A tyrosine in a surface loop stands out at this site on a redoxin domain-containing protein from Flavobacteriaceae, offering both an aromatic ring to lean on and a backbone to hydrogen bond with. The binder is a helical minibinder of 88 residues. Every structure and binding change described here is computed, not measured.

Target: MKNLILFIALISTSAIIAQDYPKSLPEFEIWNQNNEKFSQDDVSTESYSYFVYFNPTCRHCQTAFKTLNLHVDKLKNARVKLYPVSTKGQKETLEFFKGFAPKLLDLSNIQILLEDDYKFADVFFVGSYPTAYLYDKQHKLIKVYKGEGEIMGFLDEIK

Starting binder: GLDELVADHRRRARALIAQVPGEFDQELLLANLEMRLGRFVRRMALAAQERTGDPDVELEFSEADYEQFRGILQAVAAEHREFVRRRQ

Predicted structure:
Amino acid sequence: MKNLILFIALISTSAIIAQDYPKSLPEFEIWNQNNEKFSQDDVSTESYSYFVYFNPTCRHCQTAFKTLNLHVDKLKNARVKLYPVSTKGQKETLEFFKGFAPKLLDLSNIQILLEDDYKFADVFFVGSYPTAYLYDKQHKLIKVYKGEGEIMGFLDEIK
Amino acid sequence: GLDELVADHRRRARALIAQVPGEFDQELLLANLEMRLGRFVRRMALAAQERTGDPDVELEFSEADYEQFRGILQAVAAEHREFVRRRQ
Repeated sequence: MKNLILFIALISTSAIIAQDYPKSLPEFEIWNQNNEKFSQDDVSTESYSYFVYFNPTCRHCQTAFKTLNLHVDKLKNARVKLYPVSTKGQKETLEFFKGFAPKLLDLSNIQILLEDDYKFADVFFVGSYPTAYLYDKQHKLIKVYKGEGEIMGFLDEIK
Repeated sequence: GLDELVADHRRRARALIAQVPGEFDQELLLANLEMRLGRFVRRMALAAQERTGDPDVELEFSEADYEQFRGILQAVAAEHREFVRRRQ
């Protein structure tokens, strides 16, 4: 049982389902952009952490990253580490950034992550593209952002 | 089997998604559907690996497996209603 009381109550009626996302950064093992293992132990405790789960072929994801790219100066100065989590491999993910968000490649506070086989999506209960997760320095969940229109909202939560 | 169950649910979900106004939103809902189906298939392969050592062995579905899979179509139906409602 996934601790989704509203989810259980609404399954049979096809109503809108509320998700109970991981309150603490969960255990996971995926890959960085150099195809080296990356896990929760590699996530900084010196800054906020903003994970953005996305699919390079999804136009809503492309829009979200164009928006991040447009506001790169705000991201550069924020006390946050950005973790884009791509559902595709290294080559397609790099081409995505070159095409839609090239300025993000120059950020010192970004680390592109790669998954296959939906490992991250399963652990974080991802249900739609894109979905983003803001964690504090103690790796406690602050807020989840669903959809491309919400992608910049995390800046309101960073102190 | 698993392949037939996935194909049936994909077909039914795509029929609902096709009713959503606008290709942009349909593409999103199709991507969401494939992620949900992929997550389920991954879980079945993990269960097969754990129980038999072979991720390709087709396990019998438990009641929990069926409930989870039904949840996929229910999520698509909820998205369909939400996106149709937004356009009114």

The tyrosine is the target's Tyr129, and the binder's second helix lies across it. At one end, binder Phe24 and Glu27 meet the target's Arg59 and His60. In the middle, binder Met35 rests along the target loop from Val126 to Tyr129. At the other end, binder Arg39, Arg42 and Arg43 face the target's acidic Asp117 and Asp122.

Each variant is compared with the reference, the best design so far. Swaps are always in the binder, on its second helix unless stated otherwise.

## Met35 and Arg70

Met35→Val with Arg70→Lys reduces predicted binding. Valine keeps the target's Val126, Gly127 and Tyr129 but lets go of Tyr118, Ala121 and Ser128, and the pose shifts. Position 70, on the third helix, makes no lasting contact either way, so the short reach of valine is the likelier cause. The starting design remains the reference.

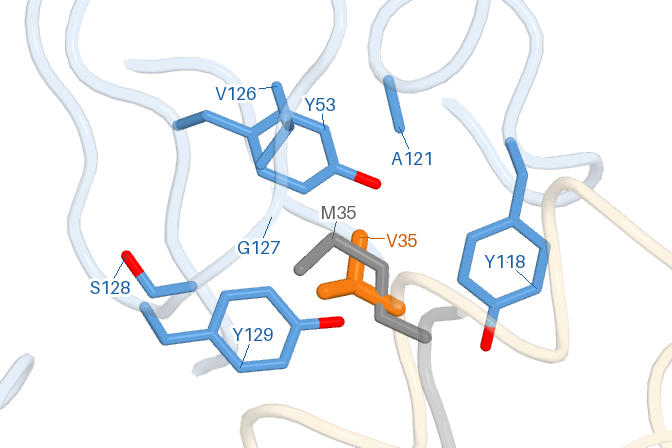
Met35→Val near target Tyr118 and Val126 to Tyr129, with the old side chain gray, the new one orange and the target blue. In every panel, a dashed line is a polar contact in that particular model; the text counts only contacts that most of the models share.

## Ala31 and Arg39

Ala31→Met with Arg39→Met brings a large predicted gain. Alanine touched only the target's Tyr129, whereas methionine also reaches Asn55 and Cys58. Met39 gives up arginine's salt bridge to target Asp122 and hydrogen bond to Val126, but stays against Tyr118 and Ala121. The pose shifts, bringing third-helix Glu79 and Phe83 to the target's Lys146 and Gly147.

Added nonpolar packing may outweigh the lost polar bonds, though neither swap can be credited alone. Both enter the reference.

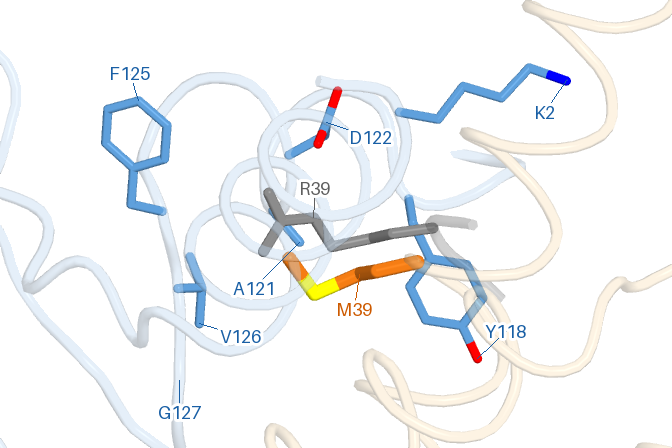
Arg39→Met beside target Tyr118, Ala121, Asp122 and Val126.

## Glu23 and Arg87

The variant with Glu23→Pro and Arg87→Gln ranks far worse. Glu23 only grazed the target's Arg59, and third-helix Arg87 only brushed His60 and Glu148; neither replacement holds a contact. Binder Phe24 also leaves His60, and Glu79 loses its salt bridge. Proline restricts the backbone and may disturb this end of the helix, but such faint original contacts hardly explain so large a drop.

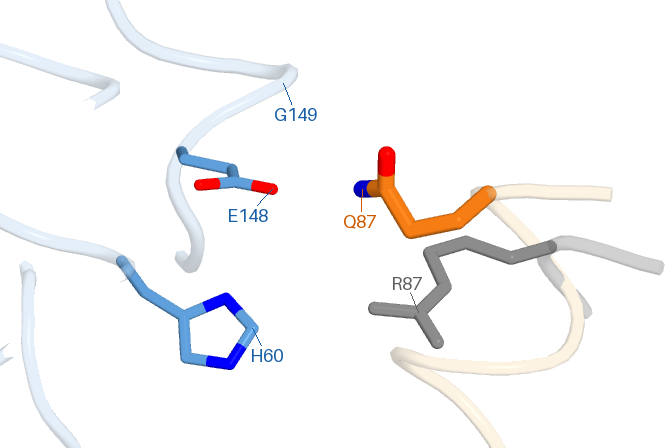
Arg87→Gln near target His60, Glu148 and Gly149.

## Asn32 and Met39

Asn32→Leu with Met39→Arg gives a much poorer predicted binder. The model cannot place it reliably, so its new contacts are unknown. Asn32 hydrogen bonded to the backbone of target Tyr129, which a leucine side chain cannot do. Arginine puts a charge back where Met39 lay against target Tyr118 and Ala121, although the starting design accommodated it.

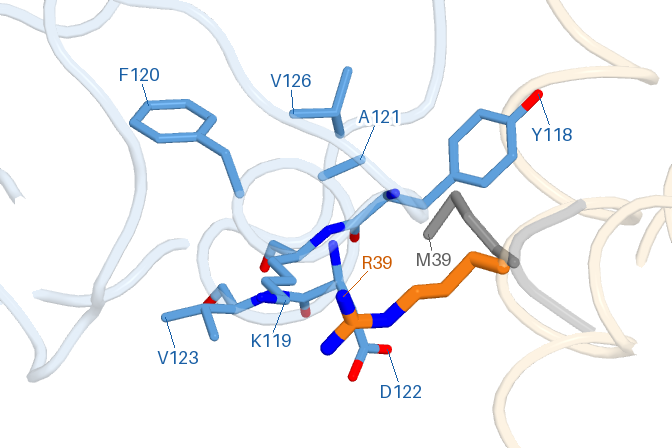
Met39→Arg, laid onto the earlier pose, near target Tyr118, Ala121 and Asp122.

## Glu27 and Arg42

With Glu27→Asp and Arg42→Ser, predicted binding is sharply reduced. The shorter acid still pairs with the target's Arg59. Serine keeps a hydrogen bond to the backbone of target Asp117, but loses arginine's packing along Asp117 to Lys119 and its salt bridge to Asp122. The pose shifts, and the lost bulk at 42 is a plausible contributor.

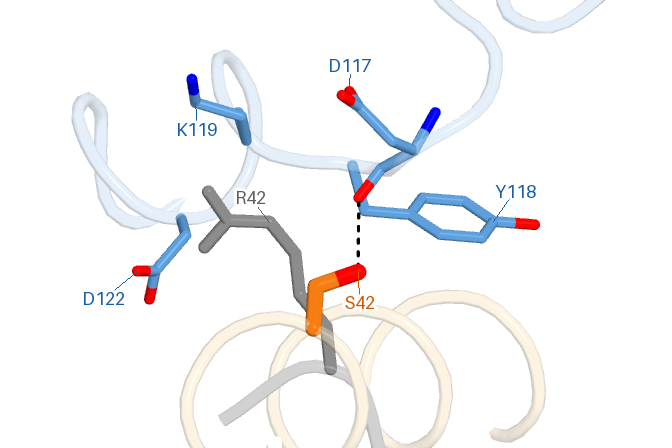
Arg42→Ser facing target Asp117, Tyr118, Lys119 and Asp122.

## Asn32 and Glu79

Asn32→Trp and, on the third helix, Glu79→Gln produce a large predicted loss. No trustworthy pose emerges. Tryptophan may be too bulky for asparagine's place against the target's Ser128 and Tyr129, and neutral glutamine cannot form the salt bridge to Lys146. Either could matter.

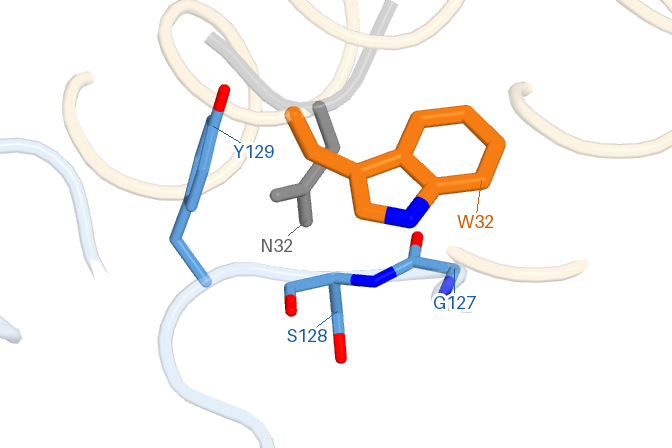
Asn32→Trp, laid onto the earlier pose, beside target Gly127, Ser128 and Tyr129.

## Phe24 and Glu34

Combining Phe24→Tyr with Glu34→Tyr ranks far worse. The binder again finds no dependable placement. One swap adds a hydroxyl to a ring that rested on the target's Arg59 and His60, and the other puts a ring where glutamate scarcely met Tyr118. The old contacts do not reveal which is harmful.

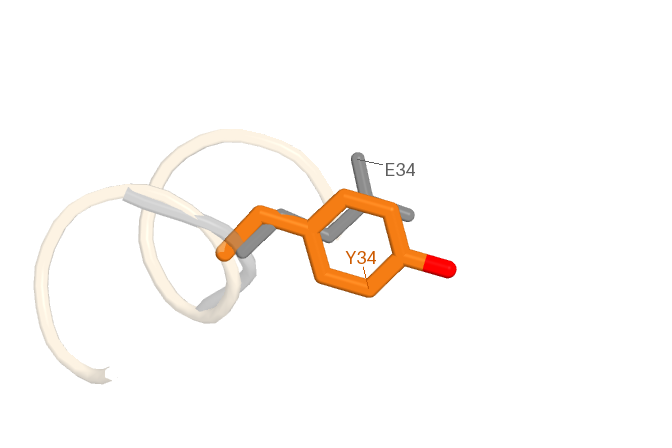
Glu34→Tyr, laid onto the earlier pose, with no target residue close enough to draw.

## Glu23 and Glu27

Glu23→Tyr with Glu27→Gln is expected to be a much weaker binder. Glutamine has glutamate's shape without its charge, and the salt bridge to target Arg59 disappears. Tyr23 finds no steady partner. The pose shifts, loosening binder Phe24 and Arg42, which suggests that negative charge near Arg59 helps seat the helix.

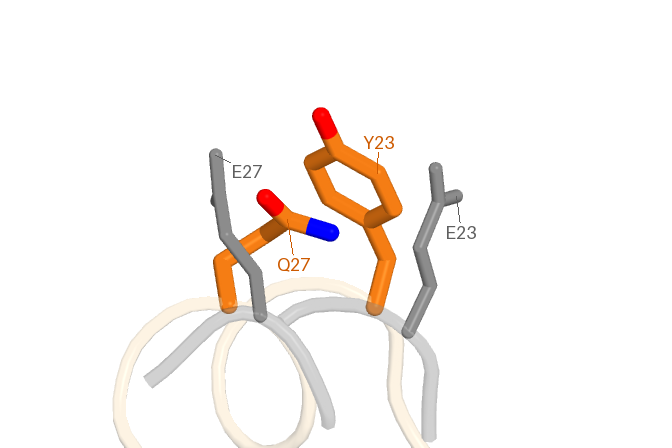
Glu27→Gln and Glu23→Tyr, with the old binder laid onto the new pose and no target residue close enough to draw.

## Phe24 and Met35

Phe24→Met with Met35→Leu improves predicted binding. Met24 covers the target's Arg59 and His60 as phenylalanine did. Leu35 keeps methionine's partners in the reference: the strand residue Tyr53, Tyr118 and Val126 to Tyr129.

Unchanged partners leave the gain unexplained, although leucine suits a helix and has less flexibility to lose on binding. Both swaps are carried forward.

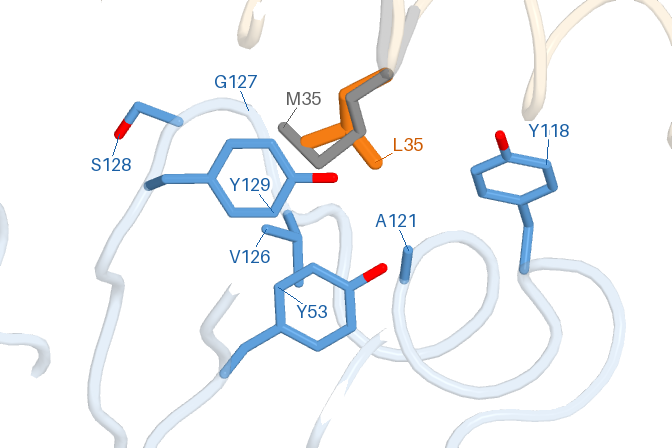
Met35→Leu among target Tyr53, Tyr118 and Val126 to Tyr129.

## Leu28 and Met31

A large predicted loss follows Leu28→His with Met31→Asn. His28 stays on the target's His60 but leaves Tyr129. Asn31 keeps Tyr129 but no longer reaches Asn55, Thr57 or Cys58, and the third-helix contacts go too. Both swaps make a nonpolar side chain polar, probably leaving this patch less well covered.

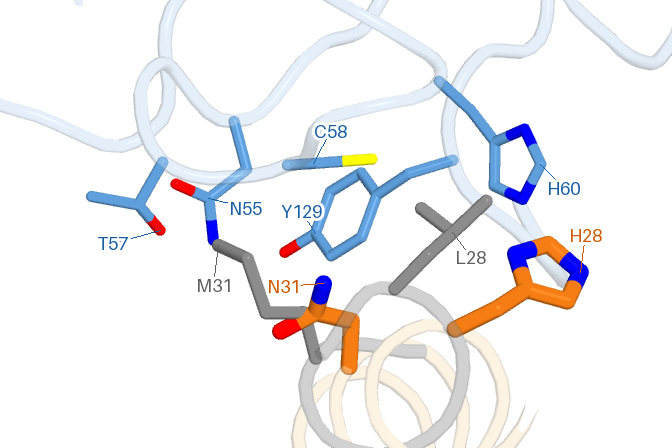
Met31→Asn and Leu28→His near target Asn55, Cys58, His60 and Tyr129.

## Ala45 and Phe69

Ala45→Arg with Phe69→Leu, the latter on the third helix, ranks better. Neither position holds a contact with the target before or after. Elsewhere, binder Asp25 gains a hydrogen bond to target His60, and Arg36 regains one to the backbone of Gly127, while Glu79 and Phe83 disengage.

The effect appears indirect, perhaps through how the binder's helices settle together. This variant becomes the reference.

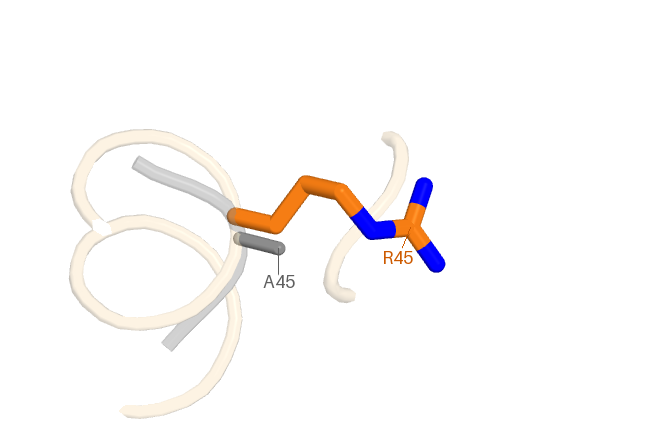
Ala45→Arg, with no target residue close enough to draw.

## Glu34 and Leu35

Glu34→Gln with Leu35→Gly greatly reduces predicted binding. Glycine has no side chain to fill leucine's place between the target's Tyr118 and Tyr129, and it tends to destabilize helices. The binder adopts a different pose, with Gln34 just brushing target Ile16. Losing the central leucine is the likely cause.

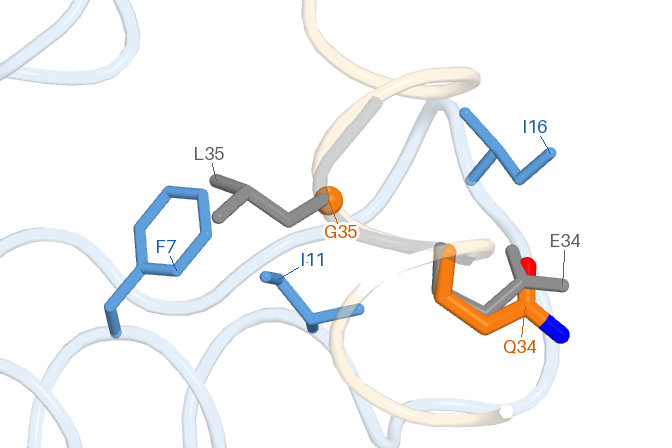
Leu35→Gly and Glu34→Gln, with the old binder laid onto the new pose, near target Phe7, Ile11 and Ile16.

## Met31 and Asn32

Met31→Asp with Asn32→Leu makes a poorer predicted binder. Like asparagine before it, Asp31 touches the target's Tyr129 but misses Asn55 and Cys58. Leu32 still rests on Ser128, without the hydrogen bond to Tyr129. Binder Met24 and Asp25 also release target His60, and renewed contacts from Glu79 apparently do not compensate.

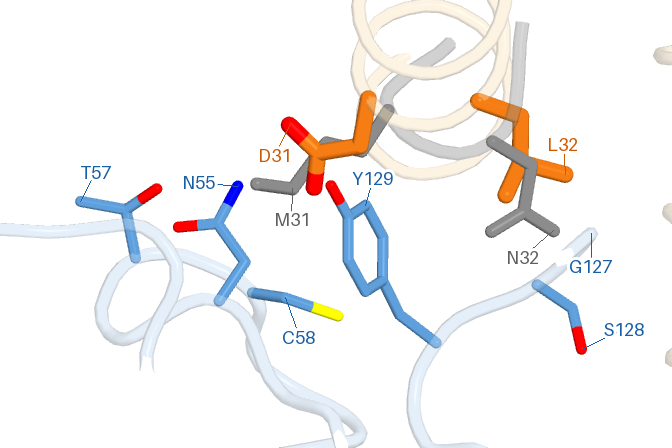
Met31→Asp and Asn32→Leu beside target Asn55, Cys58, Ser128 and Tyr129.

## Leu28 and Leu35

Predicted binding is reduced by Leu28→Ile with Leu35→Tyr. The binder takes another pose, in which Ile28 has lost the target's His60 and Tyr129, and Tyr35 lies on Phe125 instead. A rigid ring may not fit the space that leucine and methionine occupy.

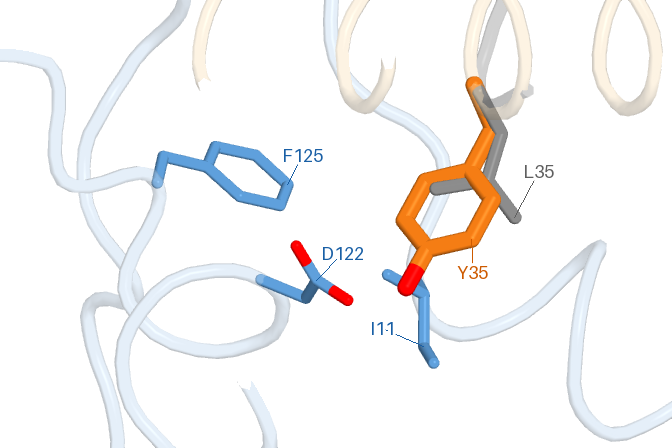
Leu35→Tyr, with the old binder laid onto the new pose, near target Ile11, Asp122 and Phe125.

## Glu34 and Leu35 again

The pair Glu34→Arg and Leu35→Phe ranks far worse. The pose is again different, with Phe35 on the target's Phe125 and Arg34 on Ala15. Phenylalanine lacks tyrosine's hydroxyl yet leaves the loop just the same, pointing to ring size or shape as a problem. The charge reversal at 34 may add to it.

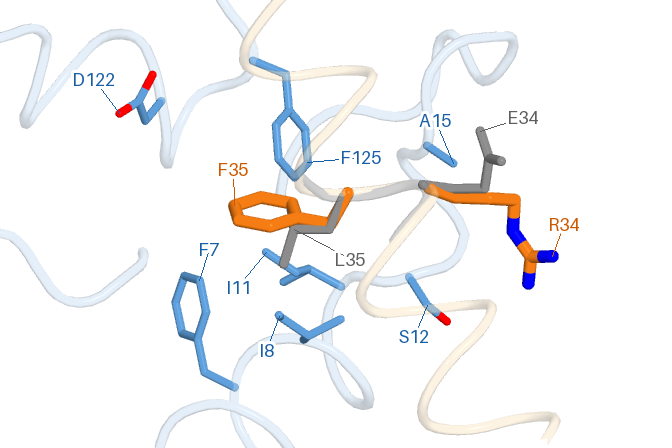
Leu35→Phe and Glu34→Arg, with the old binder laid onto the new pose, near target Ile11, Ala15 and Phe125.

## Leu28 and Gly38

Leu28→Tyr with Gly38→Met is expected to bind much more weakly. Met38 now packs against the target's Tyr118, which glycine hardly touched. Tyr28, however, keeps only His60 and loses Tyr129, while binder Asp25 loses its hydrogen bond. The ring at 28 seems a poor substitute for leucine, though its effect is not isolated.

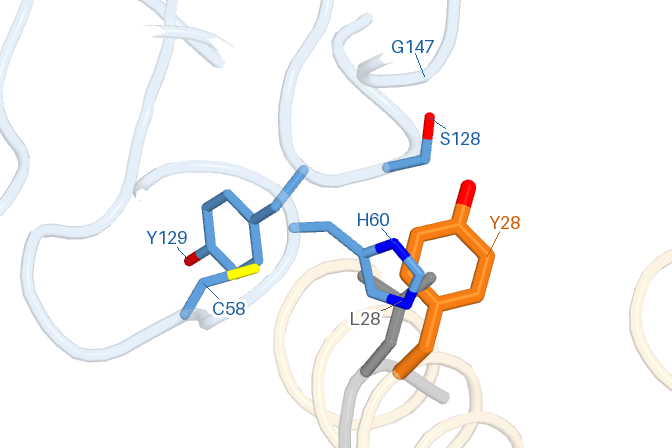
Leu28→Tyr near target Cys58, His60 and Tyr129.

## Glu27 and Leu28

Glu27→Arg with Leu28→Ile causes a large predicted loss. Arginine replaces the salt-bridge partner of target Arg59 with a like charge and makes no lasting contact. Isoleucine, which branches closer to the backbone than leucine, holds His60 but not Tyr129. Binder Met24 and Asp25 also leave His60, so repulsion and altered shape may both contribute.

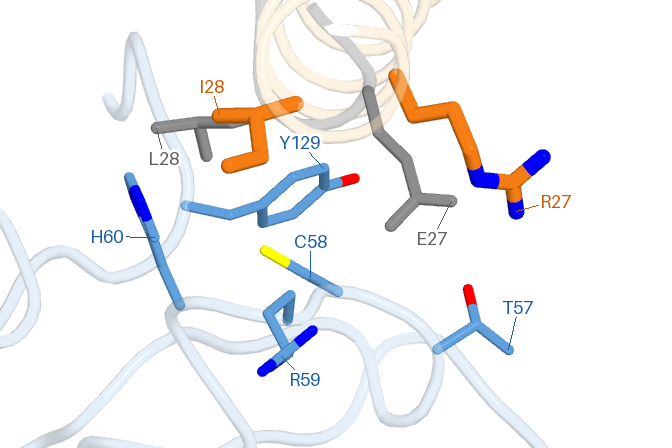
Leu28→Ile and Glu27→Arg facing target Arg59, His60 and Tyr129.

## Gly38 and Arg42

Gly38→Gln with Arg42→His leaves predicted binding essentially unchanged. His42 loses arginine's salt bridges and backbone hydrogen bond but, unlike serine, still packs on the target's Asp117 and Tyr118. Gln38 adds contact with Tyr118. Either that offsets the loss, or packing matters more here than charge. The reference stays.

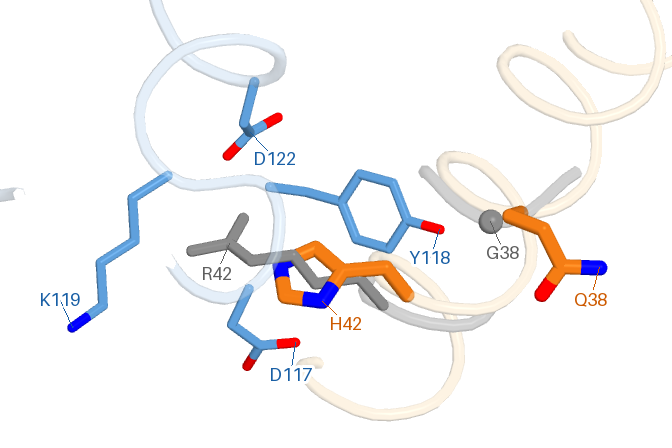
Arg42→His and Gly38→Gln near target Asp117, Tyr118, Lys119 and Asp122.

## The design and its target

The best design carries Phe24→Met, Ala31→Met, Met35→Leu, Arg39→Met, Ala45→Arg and Phe69→Leu. It ranks far better than the start, and its interface is predicted with confidence.

Final binder: GLDELVADHRRRARALIAQVPGEMDQELLLMNLELRLGMFVRRMRLAAQERTGDPDVELEFSEADYEQLRGILQAVAAEHREFVRRRQ

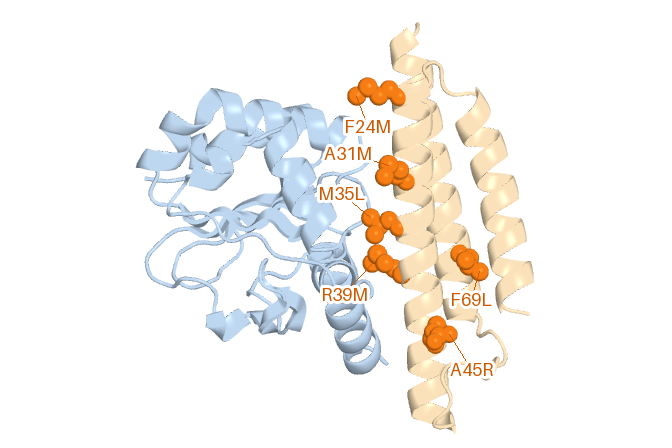
The final complex, with the target pale blue, the binder pale orange and the changed side chains as orange spheres.

Because swaps came in pairs, single-position preferences are inferences. The predictions favor a nonpolar stripe along the binder's second helix: Leu28 spanning target His60 and Tyr129, Met31 reaching Asn55 and Cys58, Leu35 lying along Val126 to Tyr129, and Met39 against Tyr118 and Ala121.

Around it, they favor methionine at binder position 24, glutamate at 27 for target Arg59, and asparagine at 32 for the Tyr129 backbone. Position 42 appears to need enough bulk to cover target Asp117 and Tyr118, with arginine also supplying salt bridges.

They disfavor very small, beta-branched or aromatic residues at 35, rings or isoleucine at 28, short polar residues at 31, bulky nonpolar ones at 32, and loss or reversal of the negative charge at 27.